Mutating a nanobody against a sigma-70 region 4 domain protein

The target is an RNA polymerase sigma-70 region 4 domain-containing protein from the Terrabacteria group, and the sequence used here may be just one domain of it. The site is mostly helical, with charged side chains along one stretch and hydrophobic ones near the C-terminus. All structures and binding effects described here are computational estimates that only experiments could confirm.

The target sequence: MDVTRKRARAWLRMCSRIELDRAMEEARLTEQQREVIELMFTRGLSVVAIKLRCNMDESTVKRILARSYDKIYNVIM

The starting nanobody: EVQLVESGGGLVQPGGSLRLSCTTSTSNVFVKDMGWYRQAPGKQRELVASIGLIGDTKYADSMKGRFTISRDNARNTVFLEMNNLTTEDTAVYYCNALLRIRGRPERHYWGQGTQVTVSS

Predicted starting complex, target first:
Amino acid sequence: MDVTRKRARAWLRMCSRIELDRAMEEARLTEQQREVIELMFTRGLSVVAIKLRCNMDESTVKRILARSYDKIYNVIM
Amino acid sequence: EVQLVESGGGLVQPGGSLRLSCTTSTSNVFVKDMGWYRQAPGKQRELVASIGLIGDTKYADSMKGRFTISRDNARNTVFLEMNNLTTEDTAVYYCNALLRIRGRPERHYWGQGTQVTVSS
């Protein structure tokens, strides 16, 4: 995972719920992107848990996360 | 409309300390950078310190080590802790924020300023 995505992930791990909500709205995450980000960063679910809960494969979850990280990075930077 | 509300200025003796704060008073904004500028009589306004949303800071060289900028992102509030003040720090201190109002372009907004006076 590249540097910009790692920075976005680090910020998401540290931010408050209020900050998370603001950033997701500003970044215009899709409903699916928001759901996956919320499951991982507010509920603490792993990629495996998210794939099972959302009935999708692991590569799809990772792709959604990667795109979400790109969008988040663009608004926090 | 967006308002930046500053507080914490005043009169202090040399060697003293002050803590400035500034809060954005409106909703429906996304705040990126926040910072402090100052202007002494007869001088140009100069950057004191700025802080980005991820906590990255910049300080003017003359403030290095004496001033600390911080922010509370949930409250859209920025702080400036000023220590070991000298008469050279006497100025009006202005809050600045880079923010976007929903549906409008990102812009810089300024507070009205708060006076800091360092005098024996």
């Amino acid at each position: 995972m590249d540097v910009t995505r790692k920075r976005a992930r680090a910020w998401l791990r540290m931010c408050s719920r209020i900050e998370l909500d603001r950033a997701m709205e500003e970044a215009r995450l899709t409903e699916q992107q928001r759901e996956v980000i919320e499951l991982m960063f507010t509920r603490g679910l792993s990629v495996v848990a998210i794939k099972l809960r959302c009935n999708m494969d692991e590569s799809t979850v990772k792709r959604i996360l990667a795109r979400s990280y790109d969008k988040i990075y663009n608004v926090i930077m | 409309e967006v308002q930046l509300v500053e507080s914490g200025g005043g009169l202090v003796q040399p060697g003293g300390s002050l803590r400035l704060s500034c809060t954005t008073s409106t909703s429906n904004v996304f705040v990126k950078d926040m910072g402090w500028y100052r202007q002494a009589p007869g001088k140009q306004r100069e950057l004191v310190a700025s802080i980005g949303l991820i906590g990255d800071t910049k300080y003017a060289d003359s403030m290095k080590g004496r001033f600390t900028i911080s922010r509370d992102n949930a409250r859209n509030t920025v702080f400036l802790e000023m220590n070991n003040l000298t008469t050279e720090d006497t100025a009006v201190y202005y809050c600045n924020a880079l923010l976007r109002i929903r549906g409008r372009p990102e812009r810089h907004y300024w507070g009205q300023g708060t006076q800091v006076t360092v005098s024996s």

Numbering is sequential along each chain and follows no antibody scheme. The nanobody starts out using all three of its binding loops, CDR1 to CDR3, along with part of its framework. Each mutant is made from the best design so far, called the baseline, and compared with it.

The first mutant is F30G. In CDR1, the nanobody's Phe30 lies against Arg22, Ala23, Glu26 and Val75 of the target. The mutation is predicted to weaken binding greatly, and the nanobody can no longer be placed reliably. Glycine has no side chain, so the likely cost is the loss of a ring that covers both nonpolar residues and the carbon stems of charged ones.

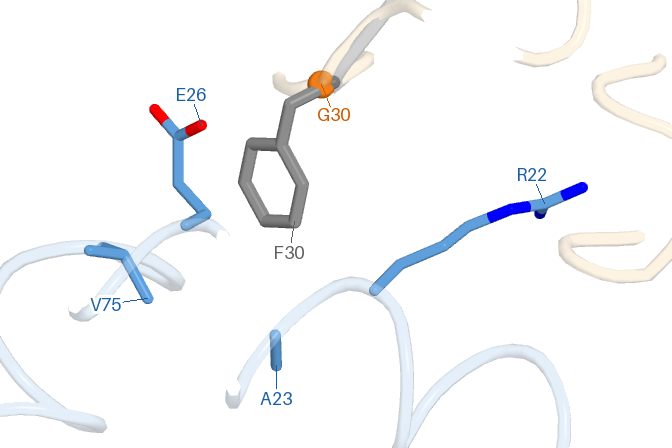
F30G, with the old residue in gray, the new one in orange and target Arg22, Ala23, Glu26 and Val75 in blue. Each close-up shows one of several predicted models, with close polar atoms joined by dashes; only those that persist from model to model count as bonds in the text.

D33V replaces Asp33, a CDR1 residue with no lasting hold on the target, with a small hydrophobic side chain. Predicted binding is much weaker, and the geometry of the complex becomes uncertain. Direct contacts do not explain this, though the change may disturb neighboring residues in this version of the nanobody.

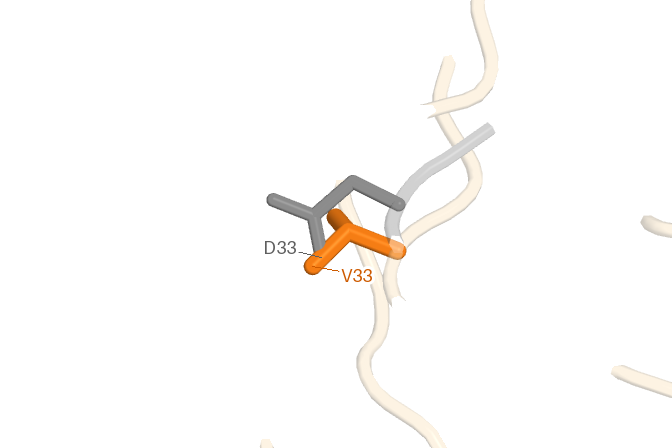
D33V, with no target residue close enough to be drawn.

Also in CDR1, S27Y puts a large aromatic ring in place of Ser27, which makes no consistent target contact. This is predicted to be harmful, though less severely than the preceding mutations. No dependable binding arrangement emerges, and there is no lost serine contact to account for it.

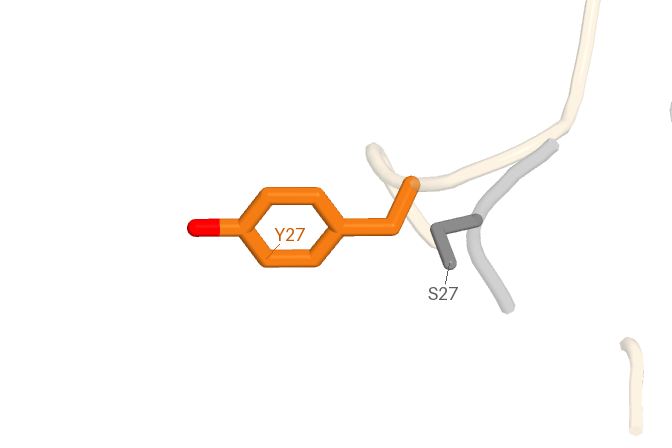
S27Y, with no target residue within drawing range.

F30Y+R102K adds a hydroxyl to the Phe30 ring and shortens Arg102 in CDR3, which forms a salt bridge with target Glu25. Together they are predicted to weaken binding sharply, leaving the new contacts unresolved. The hydroxyl may be costly to bury, or lysine may pair less well with the glutamate, but the effects cannot be separated.

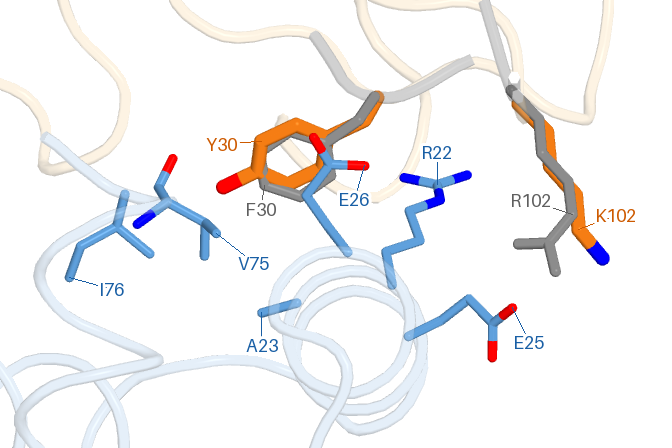
F30Y+R102K beside target Arg22, Ala23, Glu25, Glu26, Val75 and Ile76.

L53G+R102F removes the side chain of Leu53, which rests on target Ile76 from CDR2, and swaps the arginine facing target Glu25 for phenylalanine. The pair is predicted to be very harmful, with no clear placement on the target. Glycine cannot supply leucine's packing and phenylalanine cannot form a salt bridge, so either could be responsible.

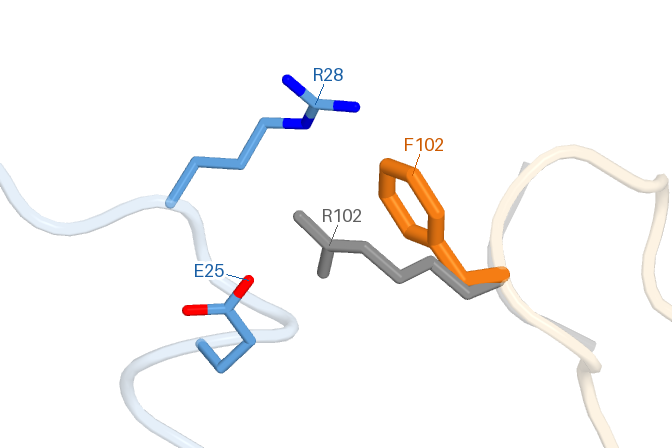
The R102F mutation near target Glu25 and Arg28.

L53R+R100K puts a positive charge where Leu53 meets target Ile76, and changes Arg100, the CDR3 salt-bridge partner of target Glu26, to lysine. Predicted binding is far weaker, and the interface is poorly defined. A charge plausibly fits badly against isoleucine, although the CDR3 change could matter just as much.

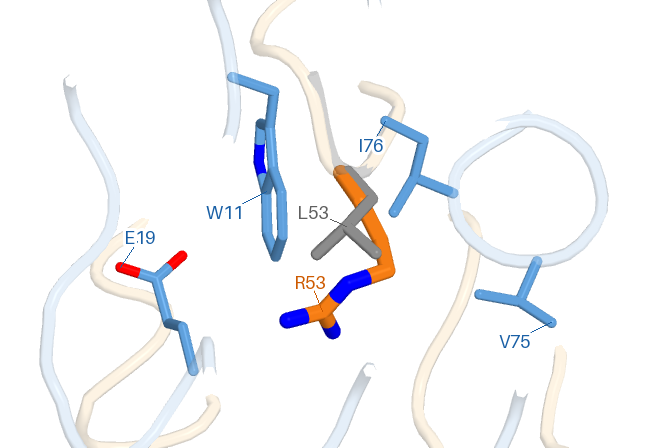
The L53R mutation among target Trp11, Glu19, Val75 and Ile76.

L53S changes that leucine alone, offering target Ile76 a small polar serine. It is predicted to weaken binding substantially, and no trustworthy complex results. This isolates position 53 and suggests that leucine's hydrophobic bulk matters there.

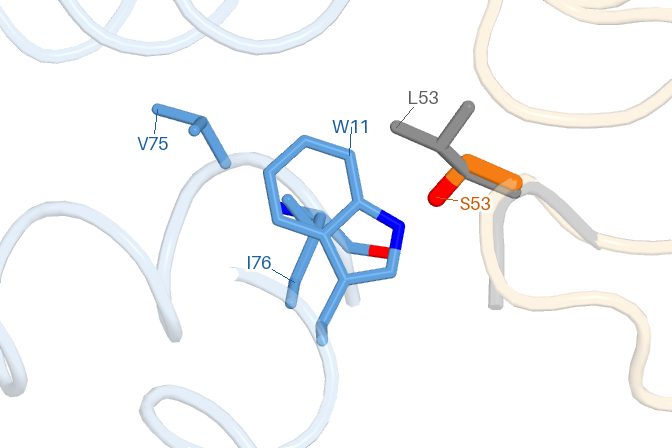
L53S with target Trp11, Val75 and Ile76.

With F30K, a flexible, positively charged chain replaces the ring lying on target Arg22, Ala23, Glu26 and Val75. The change is predicted to be highly harmful, and the nanobody's position is left in doubt. Lysine could in principle pair with Glu26, but it would also sit near Arg22, and it lacks a broad, flat packing face.

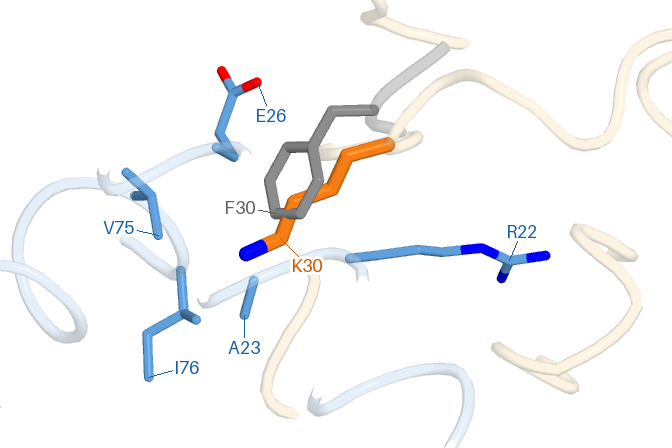
F30K with target Arg22, Ala23, Glu26, Val75 and Ile76.

R100K now appears alone, keeping the positive charge with which Arg100 engages target Glu26. Predicted binding is much weaker, with no reliable contacts to inspect. Charge alone seems insufficient. Arginine reaches farther than lysine, and its flat guanidinium group can meet both oxygens of a carboxylate, which may be what this spot requires.

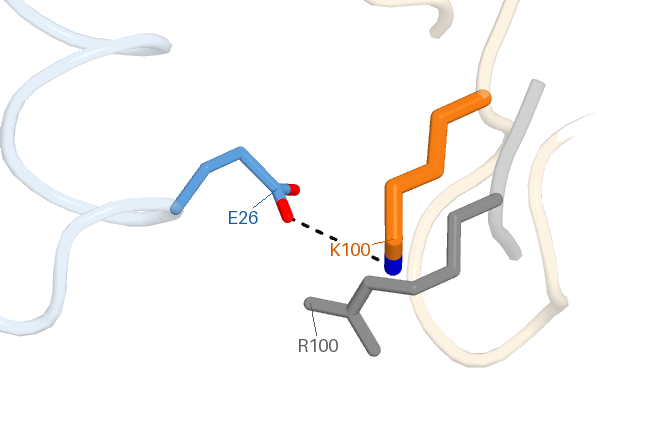
R100K opposite target Glu26.

I54L+E106L reshapes Ile54 in CDR2, which touches target Trp11, Ile76 and Met77, and removes the charge of Glu106, a CDR3 residue with no regular target partner. The combination is predicted to strengthen binding and becomes the baseline. Leu54 sits against Trp11 and Ile76, without the Met77 contact for now, while Leu106 stays off the target. Leucine's different branching may suit this hydrophobic patch, or position 106 may influence its own loop. Neither mutation can take the credit alone.

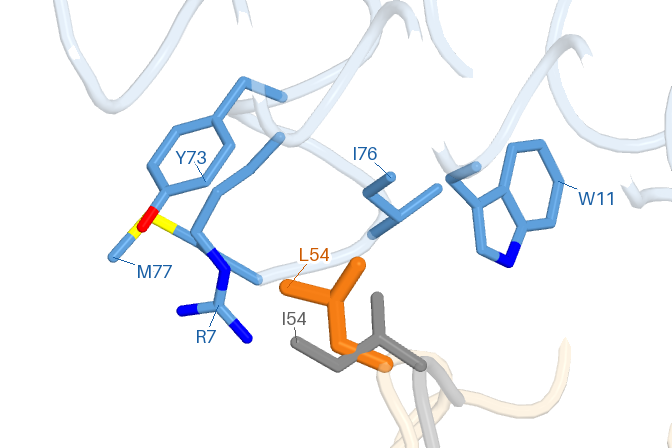
The I54L mutation amid target Arg7, Trp11, Tyr73, Ile76 and Met77.

On this baseline, L53K introduces lysine where Leu53 leans on target Ile76. It is predicted to be very harmful, and the modelled complex is unreliable. As with serine, the simplest reading is that a polar group is a poor substitute for leucine on a nonpolar surface.

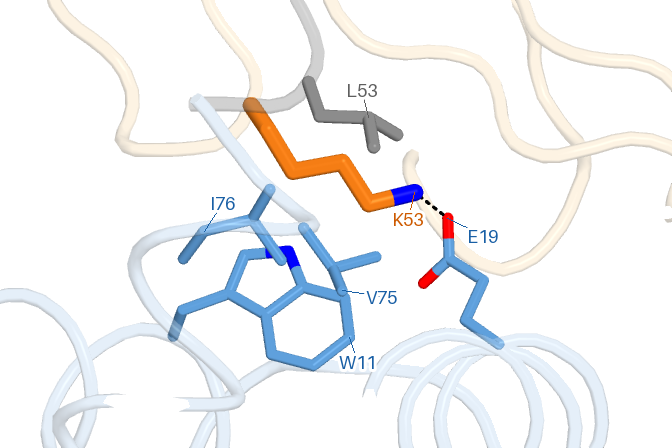
L53K near target Trp11, Glu19, Val75 and Ile76.

K32W+R102Y exchanges two positive residues for aromatic ones. Lys32 in CDR1 only grazes target Asn74, Val75 and Met77, while Arg102 pairs with target Glu25. Predicted binding is far weaker, without a settled orientation. Tryptophan may crowd the target's C-terminal end, and tyrosine cannot keep the salt bridge, but their shares of the damage are unknown.

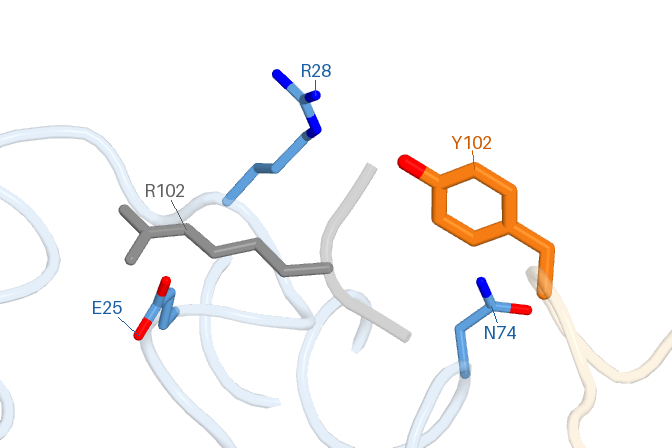
The R102Y mutation with target Glu25, Arg28 and Asn74.

F30D places a short acidic side chain at Phe30, which in this baseline covers target Arg22, Glu26 and Val75. The mutation is predicted to weaken binding severely, and its contacts cannot be assigned. Aspartate probably gives up the ring's packing and may also repel Glu26. With glycine and lysine faring similarly, the position appears to need a large nonpolar surface.

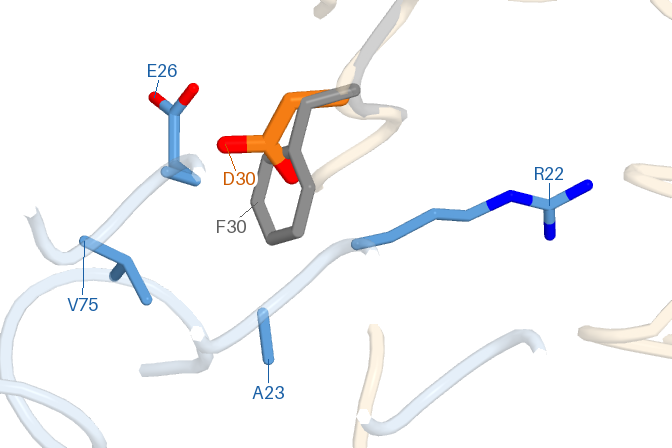
F30D next to target Arg22, Ala23, Glu26 and Val75.

L53I+L54F keeps both CDR2 residues hydrophobic but alters their shapes. Beforehand, Leu53 contacts target Ile76, and Leu54 contacts target Trp11 and Ile76. This mutant is predicted to be strongly harmful and yields no convincing fit. Isoleucine branches closer to the backbone and phenylalanine is bulkier, so shape seems to matter at one or both positions.

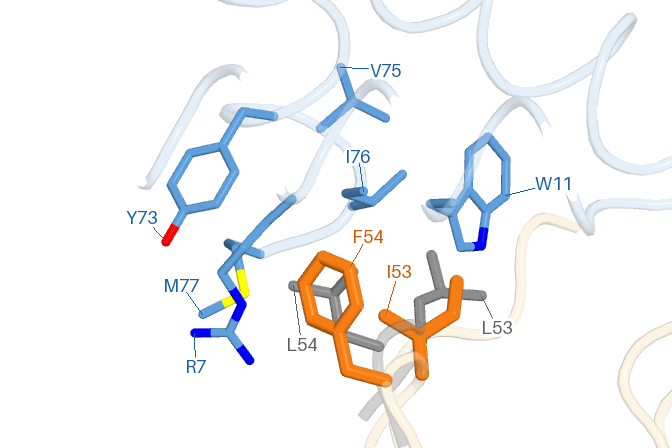
L53I+L54F with target Arg7, Trp11, Tyr73, Val75, Ile76 and Met77.

G52N adds an amide side chain at Gly52, a CDR2 residue with no persistent target contact. Predicted binding is stronger, and the mutation joins I54L+E106L in the baseline. Asn52 now rests against target Met77. Elsewhere, the backbone of Leu53 gains a hydrogen bond to the backbone of target Ile76, Leu54 reaches target Tyr73, and Arg100 settles against target Glu26. Asparagine may both fill space and steady the loop, since it allows less backbone freedom than glycine.

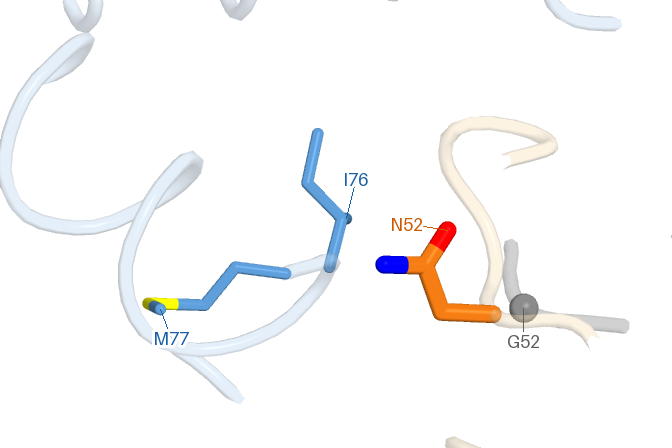
G52N beside target Ile76 and Met77.

D33V returns on this baseline, where Asp33 lightly brushes target Met77. This time it is predicted to be helpful, and it is kept. Val33 makes no sustained target contact, but neighboring Lys32 gains a hydrogen bond to the backbone of target Asn74. Removing the negative charge may free that lysine to face the target. Since the same mutation is predicted to be very harmful in the starting nanobody, its benefit appears to depend on one or more of the intervening mutations.

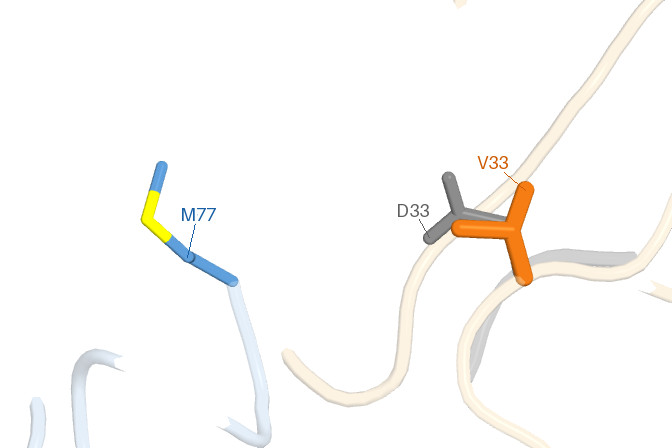
D33V near target Met77.

The best design overall carries D33V+G52N+I54L+E106L. Its predicted binding is much stronger than the starting nanobody's, and its interface is modelled with confidence.

The final sequence: EVQLVESGGGLVQPGGSLRLSCTTSTSNVFVKVMGWYRQAPGKQRELVASINLLGDTKYADSMKGRFTISRDNARNTVFLEMNNLTTEDTAVYYCNALLRIRGRPLRHYWGQGTQVTVSS

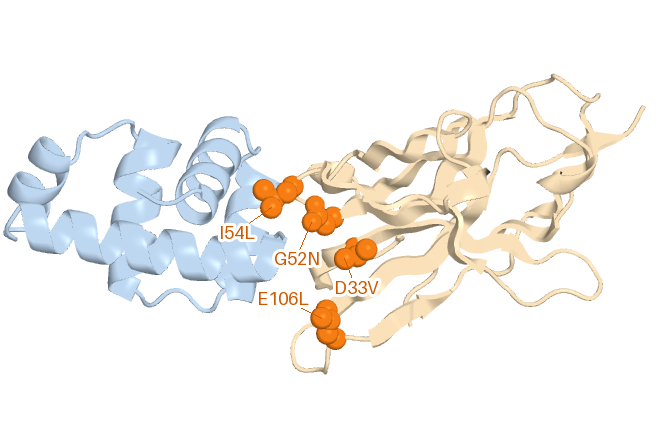
The whole final complex, with the target in pale blue, the nanobody in pale orange and the mutated side chains as orange spheres.

Against this target, the predictions favor well-fitted hydrophobic contacts. The nanobody's Phe30 covers target Arg22, Glu26 and Val75, its Leu53 meets target Ile76, and its Leu54 lies among target Arg7, Trp11, Tyr73, Ile76 and Met77. Both leucines also make backbone hydrogen bonds with Ile76. Beside them, asparagine is preferred to glycine at position 52, against target Met77.

Polar contacts complete the modelled interface. The nanobody's Arg100, Arg102 and Asp56 form salt bridges with target Glu26, Glu25 and Arg7, respectively, and its Lys32 hydrogen bonds to the target's C-terminal backbone. Framework Asn73 and Ala74 add hydrogen bonds around target Glu19 and Arg22. Among these, the case for Arg100 is firmest, because Arg102 and Lys32 change only in double mutants and the others are never varied.

The predictions argue against tiny or charged residues at nanobody position 30, polar or charged ones at 53, lysine at 100, and isoleucine at 53 combined with phenylalanine at 54. They favor keeping the phenylalanine, the paired leucines and the arginines that face the target's glutamates, and they support valine at 33 only in the design that already carries G52N+I54L+E106L.